# Reshaping a minibinder against a DUF2267 protein

The target is a DUF2267 domain-containing protein from Chloroflexales, possibly a single domain of it, and the binder is a 73-residue miniprotein. All structures and binding effects here are computed predictions, not experimental measurements.

Target sequence: MSSGKTLVELIREKTGVSAEQAQQVVDVVTGFLKEKLPEPIAAQVDQVLKGDISALADQIDAAKTMLGSLFGGKKDE

Starting binder: SRAARIERRTEAILEWNRDLATLFLGMLYRYLRRHRPGLSEAEILAREAADARELRDAEADIARRLRRVLALN

The two are predicted to dock like this:
Amino acid sequence: MSSGKTLVELIREKTGVSAEQAQQVVDVVTGFLKEKLPEPIAAQVDQVLKGDISALADQIDAAKTMLGSLFGGKKDE
Amino acid sequence: SRAARIERRTEAILEWNRDLATLFLGMLYRYLRRHRPGLSEAEILAREAADARELRDAEADIARRLRRVLALN
């Protein structure tokens, strides 16, 4: 198994949709993030998400620990 | 049902979207701590919480956009 996973592959795993729908979902999510995030980080969205996203899980977990206490507590589903 | 499937898929993507938002805000505020030494820790935490709240408050809008895409098939 490759250590590299794309956002499209992740969405297909999470939802079972077609590759075309998964790409459309990625476009919606990335567009939303670029719209709502402050400018310095909004410019980084595409670059960060084009790479190998399997390494992001550890970074997400670390960020959720910090931001979960700042988000007001919606850490779980 | 088709409607229930669309809702389950939408919710999974919203969870993922929140995870990504958390990642990007964490990266932003780590960057600001390094490059804006005039901001106190309290100010940074308050800004981070406000940005996180804005993203959470906008979830209804992205959910509507996602349902539209997922309803196409």

The binder lays two helices across a largely hydrophobic surface. On helix 1, F24 sits among target L33, L37, I41, V45, V48 and L49, while D19 forms a salt bridge with target K64. Helix 2 runs from target L70 and F71, past F32 and V28, to Q21. Each variant is built on the current lead, initially this design.

## 1. N73Q

The binder's last residue, N73, makes a backbone hydrogen bond to target Q21. Once N73Q is introduced, the predicted interaction is essentially unaltered. Glutamine rests against Q21 instead, apparently an even trade.

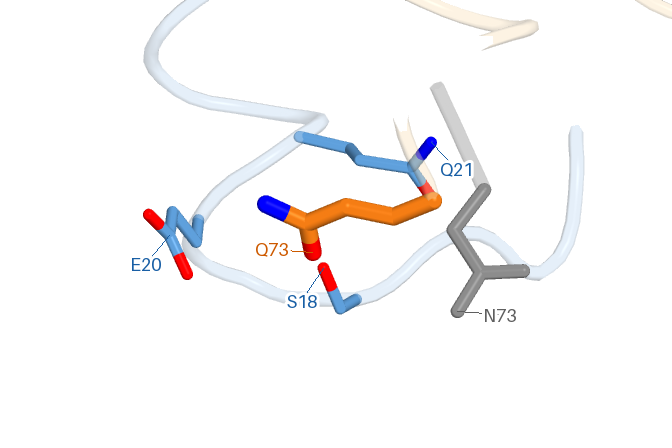
N73Q beside target S18, E20 and Q21, with the old side chain gray, the new one orange and target residues blue. Throughout, dashed lines are the polar contacts of just the one model drawn; the text counts only contacts that most of the models share.

## 2. L28Y+E48V

Binder L28 touches target P38 and I41, while E48, on helix 2, meets target L67 and L70. This variant's predicted affinity is far higher than the current lead's, and both substitutions carry forward.

Y28 keeps the same partners, V48 touches target L67, and binder Y29 picks up target M66. An aromatic ring may cover the proline better, and valine may spare a greasy patch an unpaired charge. Neither substitution is tested alone, so the credit cannot be divided.

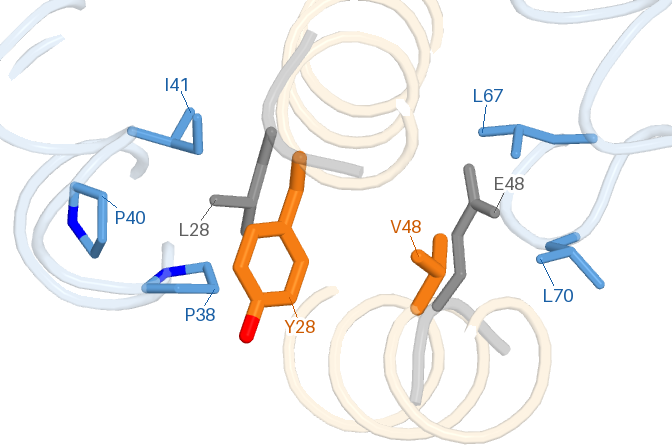
L28Y+E48V with target P38, P40, I41, L67 and L70.

## 3. R30M

R30, on binder helix 1, only grazes target M66. The R30M variant's modelled affinity probably stays level with the current lead. Methionine makes just as little contact, so its hydrophobicity seems to go unused.

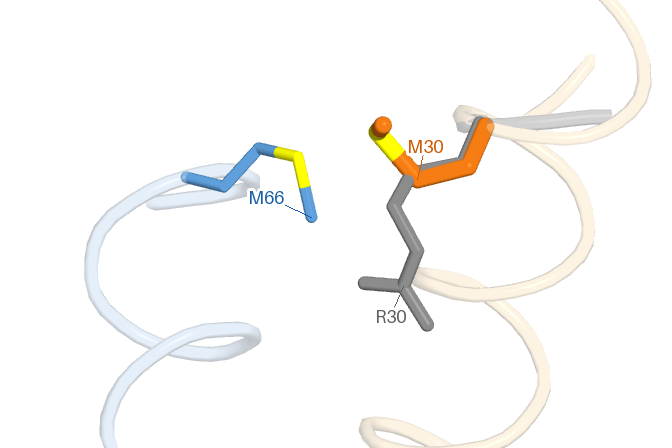
R30M near target M66.

## 4. N17I

N17, on binder helix 1, lies against target F32. In predicted binding, N17I puts the binder on par with the current lead. Isoleucine also reaches target V29, but binder I62 loses that same partner, which may cancel the benefit.

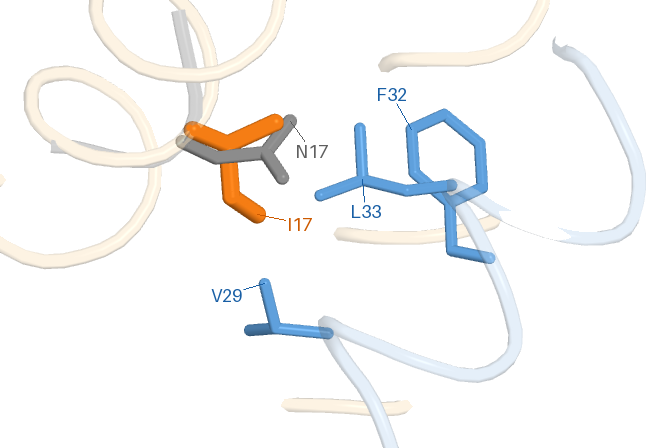
N17I with target V29, F32 and L33.

## 5. T22W

Midway along binder helix 1, T22 touches target A63 and K64. Consider T22W, which is predicted to leave binding about where it was. Tryptophan exchanges target A63 for L67, suggesting room for bulk but little reward for it.

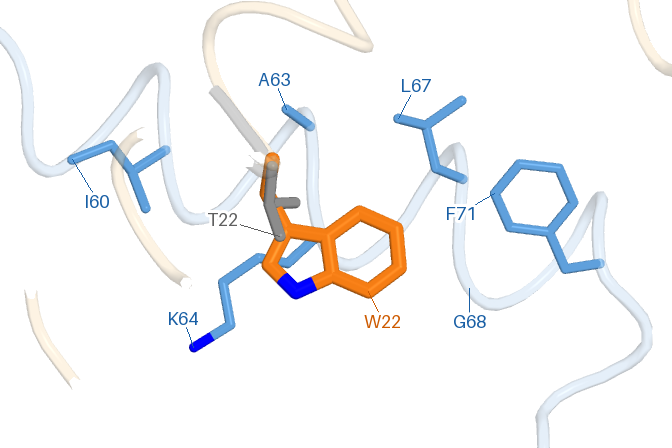
T22W with target A63, K64, L67 and their neighbors.

## 6. D51A

D51, on binder helix 2, sits against target P38. When D51A is applied, binding is expected to strengthen, and this variant becomes the current lead.

Alanine keeps the proline contact, while binder L45 and V48 now meet target F71. Proline offers a carboxylate no hydrogen bond or countercharge, so removing the acid plausibly lowers the cost of excluding water here.

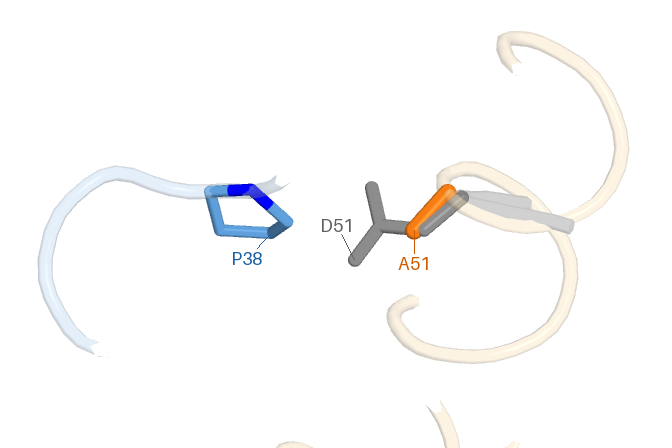
D51A beside target P38.

## 7. A49V

A49, on binder helix 2, touches target F71. With A49V introduced, the modelled interaction holds about steady. Valine meets the same ring, and its extra carbons find no new partner.

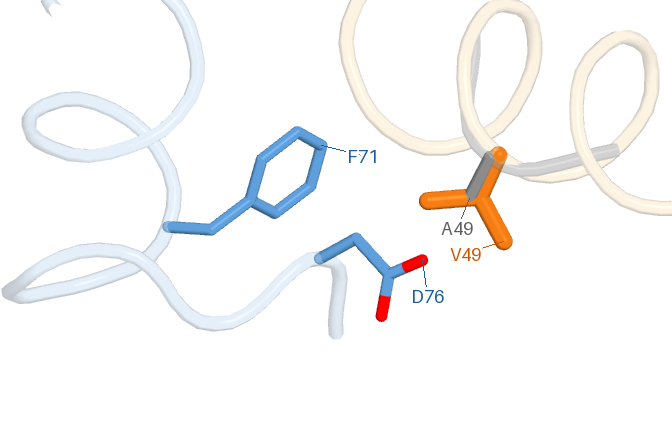
A49V with target F71 and D76.

## 8. R65K

Late in binder helix 2, R65 leans on target V28. For R65K, computed affinity is similar to the current lead's. Lysine keeps the contact, probably because both side chains offer a hydrocarbon stem.

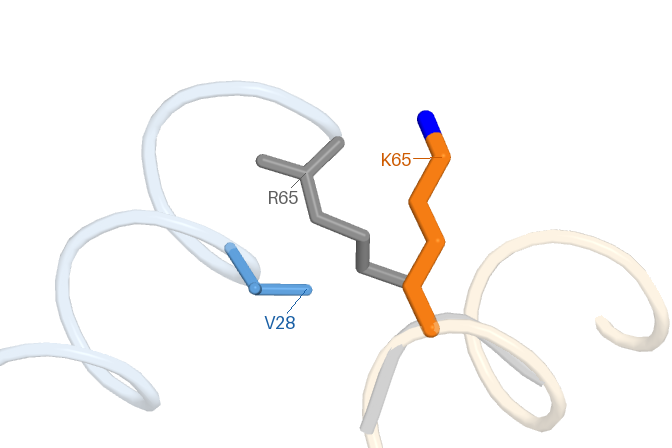
R65K beside target V28.

## 9. N17W+F24D

Binder N17 touches target F32, and F24 fills the hydrophobic hollow lined by target residues from L33 to L49. The N17W+F24D variant's predicted affinity sinks far below the current lead's.

W17 moves onto target V29 and L33, while D24 retains only target L37 and V45. Burying a charge in place of a well-packed ring is a likely cause, although the tryptophan is not tested alone and may contribute.

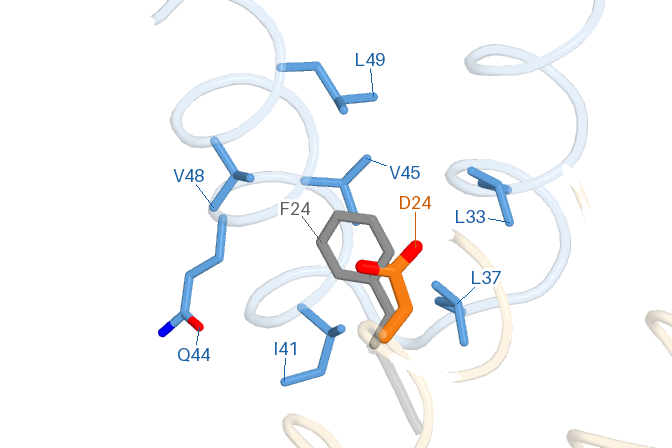
F24D among target L33, L37, I41, Q44, V45, V48 and L49.

## 10. T22D

Binder T22 still rests on target A63 and K64. By prediction, T22D leaves the binder roughly equal to the current lead. Aspartate touches target L67 and forms a salt bridge with K64, an attraction that may only repay the cost of partly dehydrating the acid.

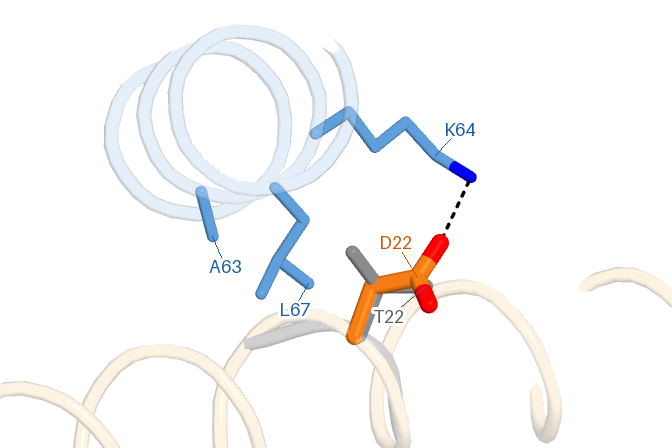
T22D with target A63, K64 and L67.

## 11. M27R

M27, on binder helix 1, contacts target Q44 and V48. Take M27R, which tends to leave computed binding alone. Arginine gives up that packing for a hydrogen bond to Q44, and the two arrangements appear to be worth about the same.

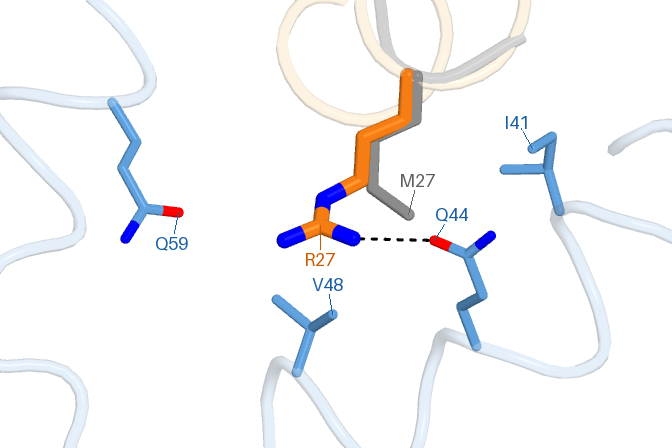
M27R with target I41, Q44, V48 and Q59.

## 12. W16I

On binder helix 1, W16 spreads across target L7, L10, I11, K14 and V29. When W16I is applied, the predicted hold on the target strengthens, and the substitution joins the current lead.

Isoleucine touches only target L10 and K14, while binder L20 gains target L7. The contacts alone do not explain the gain. Perhaps tryptophan crowds this spot and a smaller side chain lets the helix settle.

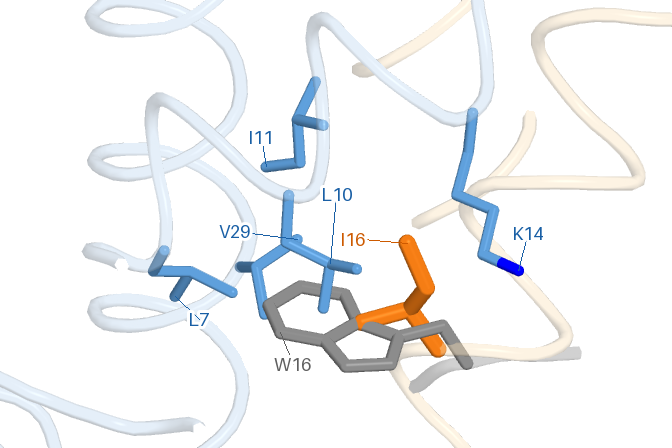
W16I with target L7, L10, I11, K14 and V29.

## 13. L23T

L23, on binder helix 1, nestles against target L56, Q59 and I60. Once L23T is introduced, the predicted interaction weakens, so leucine stays. Threonine hardly reaches those residues and is probably too short and polar for this patch.

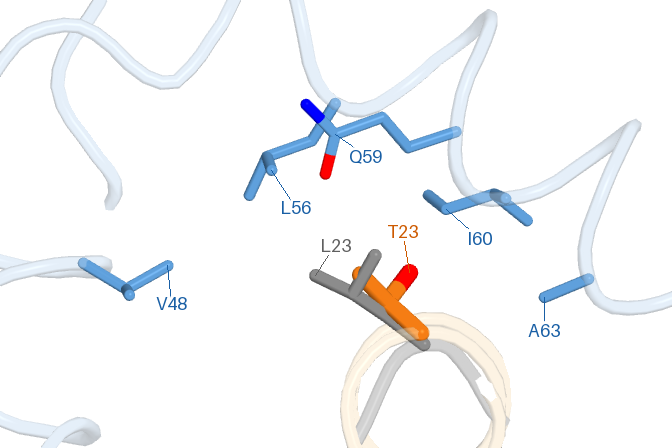
L23T with target L56, Q59, I60 and their neighbors.

## 14. N73Q

In the current lead, binder N73 rests against target Q21. On this background, N73Q gives similar predicted affinity. Glutamine keeps the contact, and an extra methylene at the chain's end seems to matter little.

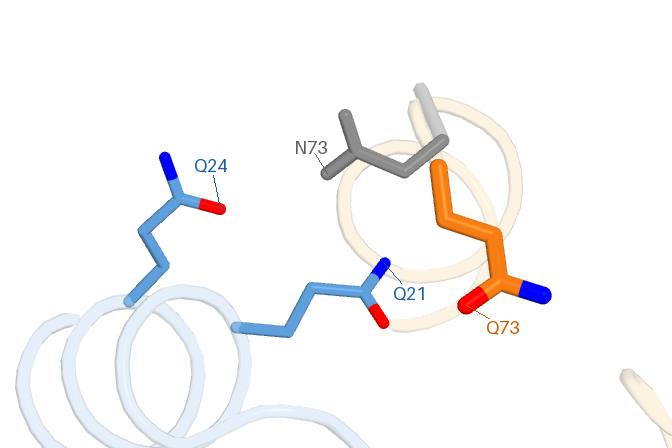
N73Q with target Q21 and Q24.

## 15. T22S+N73Q

Binder T22 meets target A63 and K64, and N73 meets target Q21. The T22S+N73Q variant's computed affinity probably stays level with the current lead. Serine only brushes the target and glutamine has no lasting contact, suggesting that neither position bears much load.

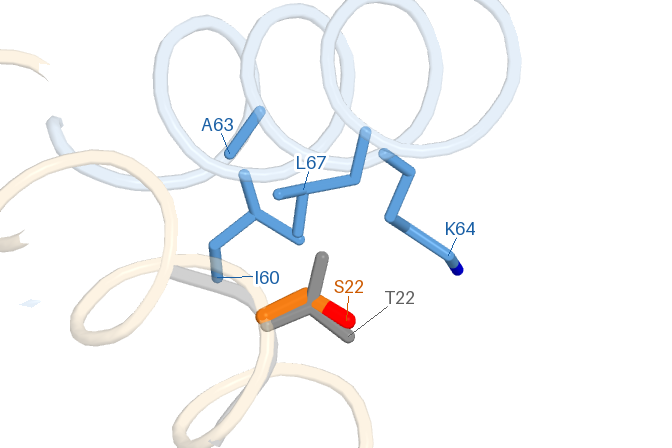
T22S with target I60, A63, K64 and L67.

## 16. G26I

G26, on binder helix 1, scarcely reaches target A63, M66 and L67. In modelled binding, G26I presumably makes the binder a match for the current lead. Isoleucine now sits against those residues, and the contacts do not explain why this brings no benefit.

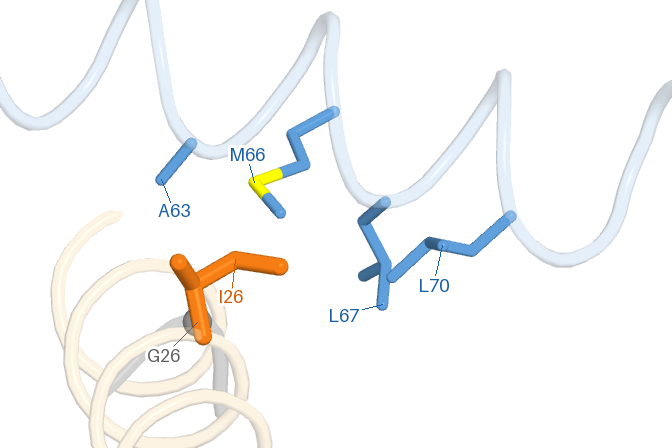
G26I with target A63, M66, L67 and L70.

## 17. T22V

Binder T22 presents a small, branched side chain to target A63 and K64. Consider T22V, which is expected to make little difference to binding. Valine has nearly the same shape and keeps both partners, so the hydroxyl appears dispensable.

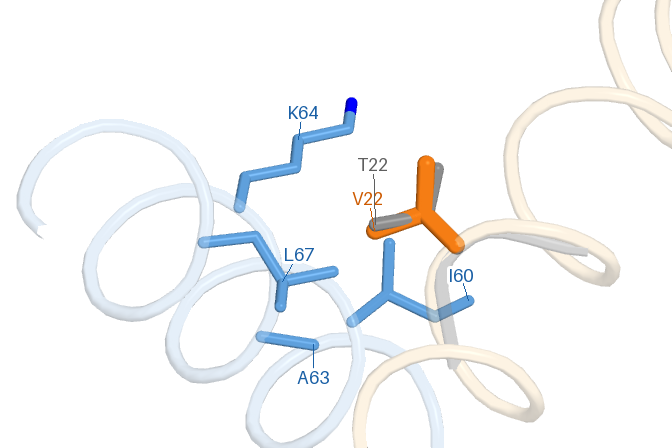
T22V with target I60, A63, K64 and L67.

## The best design

The best design carries W16I+L28Y+E48V+D51A. It is predicted to bind far better than the start, and its interface is modelled with confidence.

Final binder: SRAARIERRTEAILEINRDLATLFLGMYYRYLRRHRPGLSEAEILARVAAAARELRDAEADIARRLRRVLALN

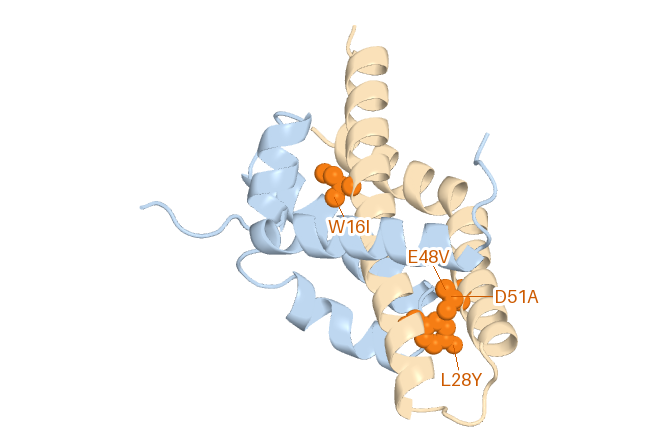
The final complex, with the target pale blue, the binder pale orange and side chains that differ from the start as orange spheres.

## What this target wants

The predictions favor a hydrophobic center on binder helix 1: an aromatic F24 in the hollow around target L37 and V45, and a leucine-sized residue at 23 against target L56 and I60. At binder position 16, isoleucine is preferred to the larger tryptophan.

Around target P38 and F71, they favor uncharged binder residues: alanine at 51, and tyrosine at 28 together with valine at 48. Binder L55, I62 and L66 cover the target's V28 and F32 patch, R9 hydrogen bonds to the backbone of target T15, and D19 pairs with target K64, though no variant tests these positions.

Binder positions 22 and 73 tolerate every substitution tried, and an added contact, even a salt bridge, need not improve predicted binding. The things to avoid are a short polar residue at 23, an acid at 51 and, judging from paired substitutions, acids facing the target's hydrophobic surface from 24 or 48.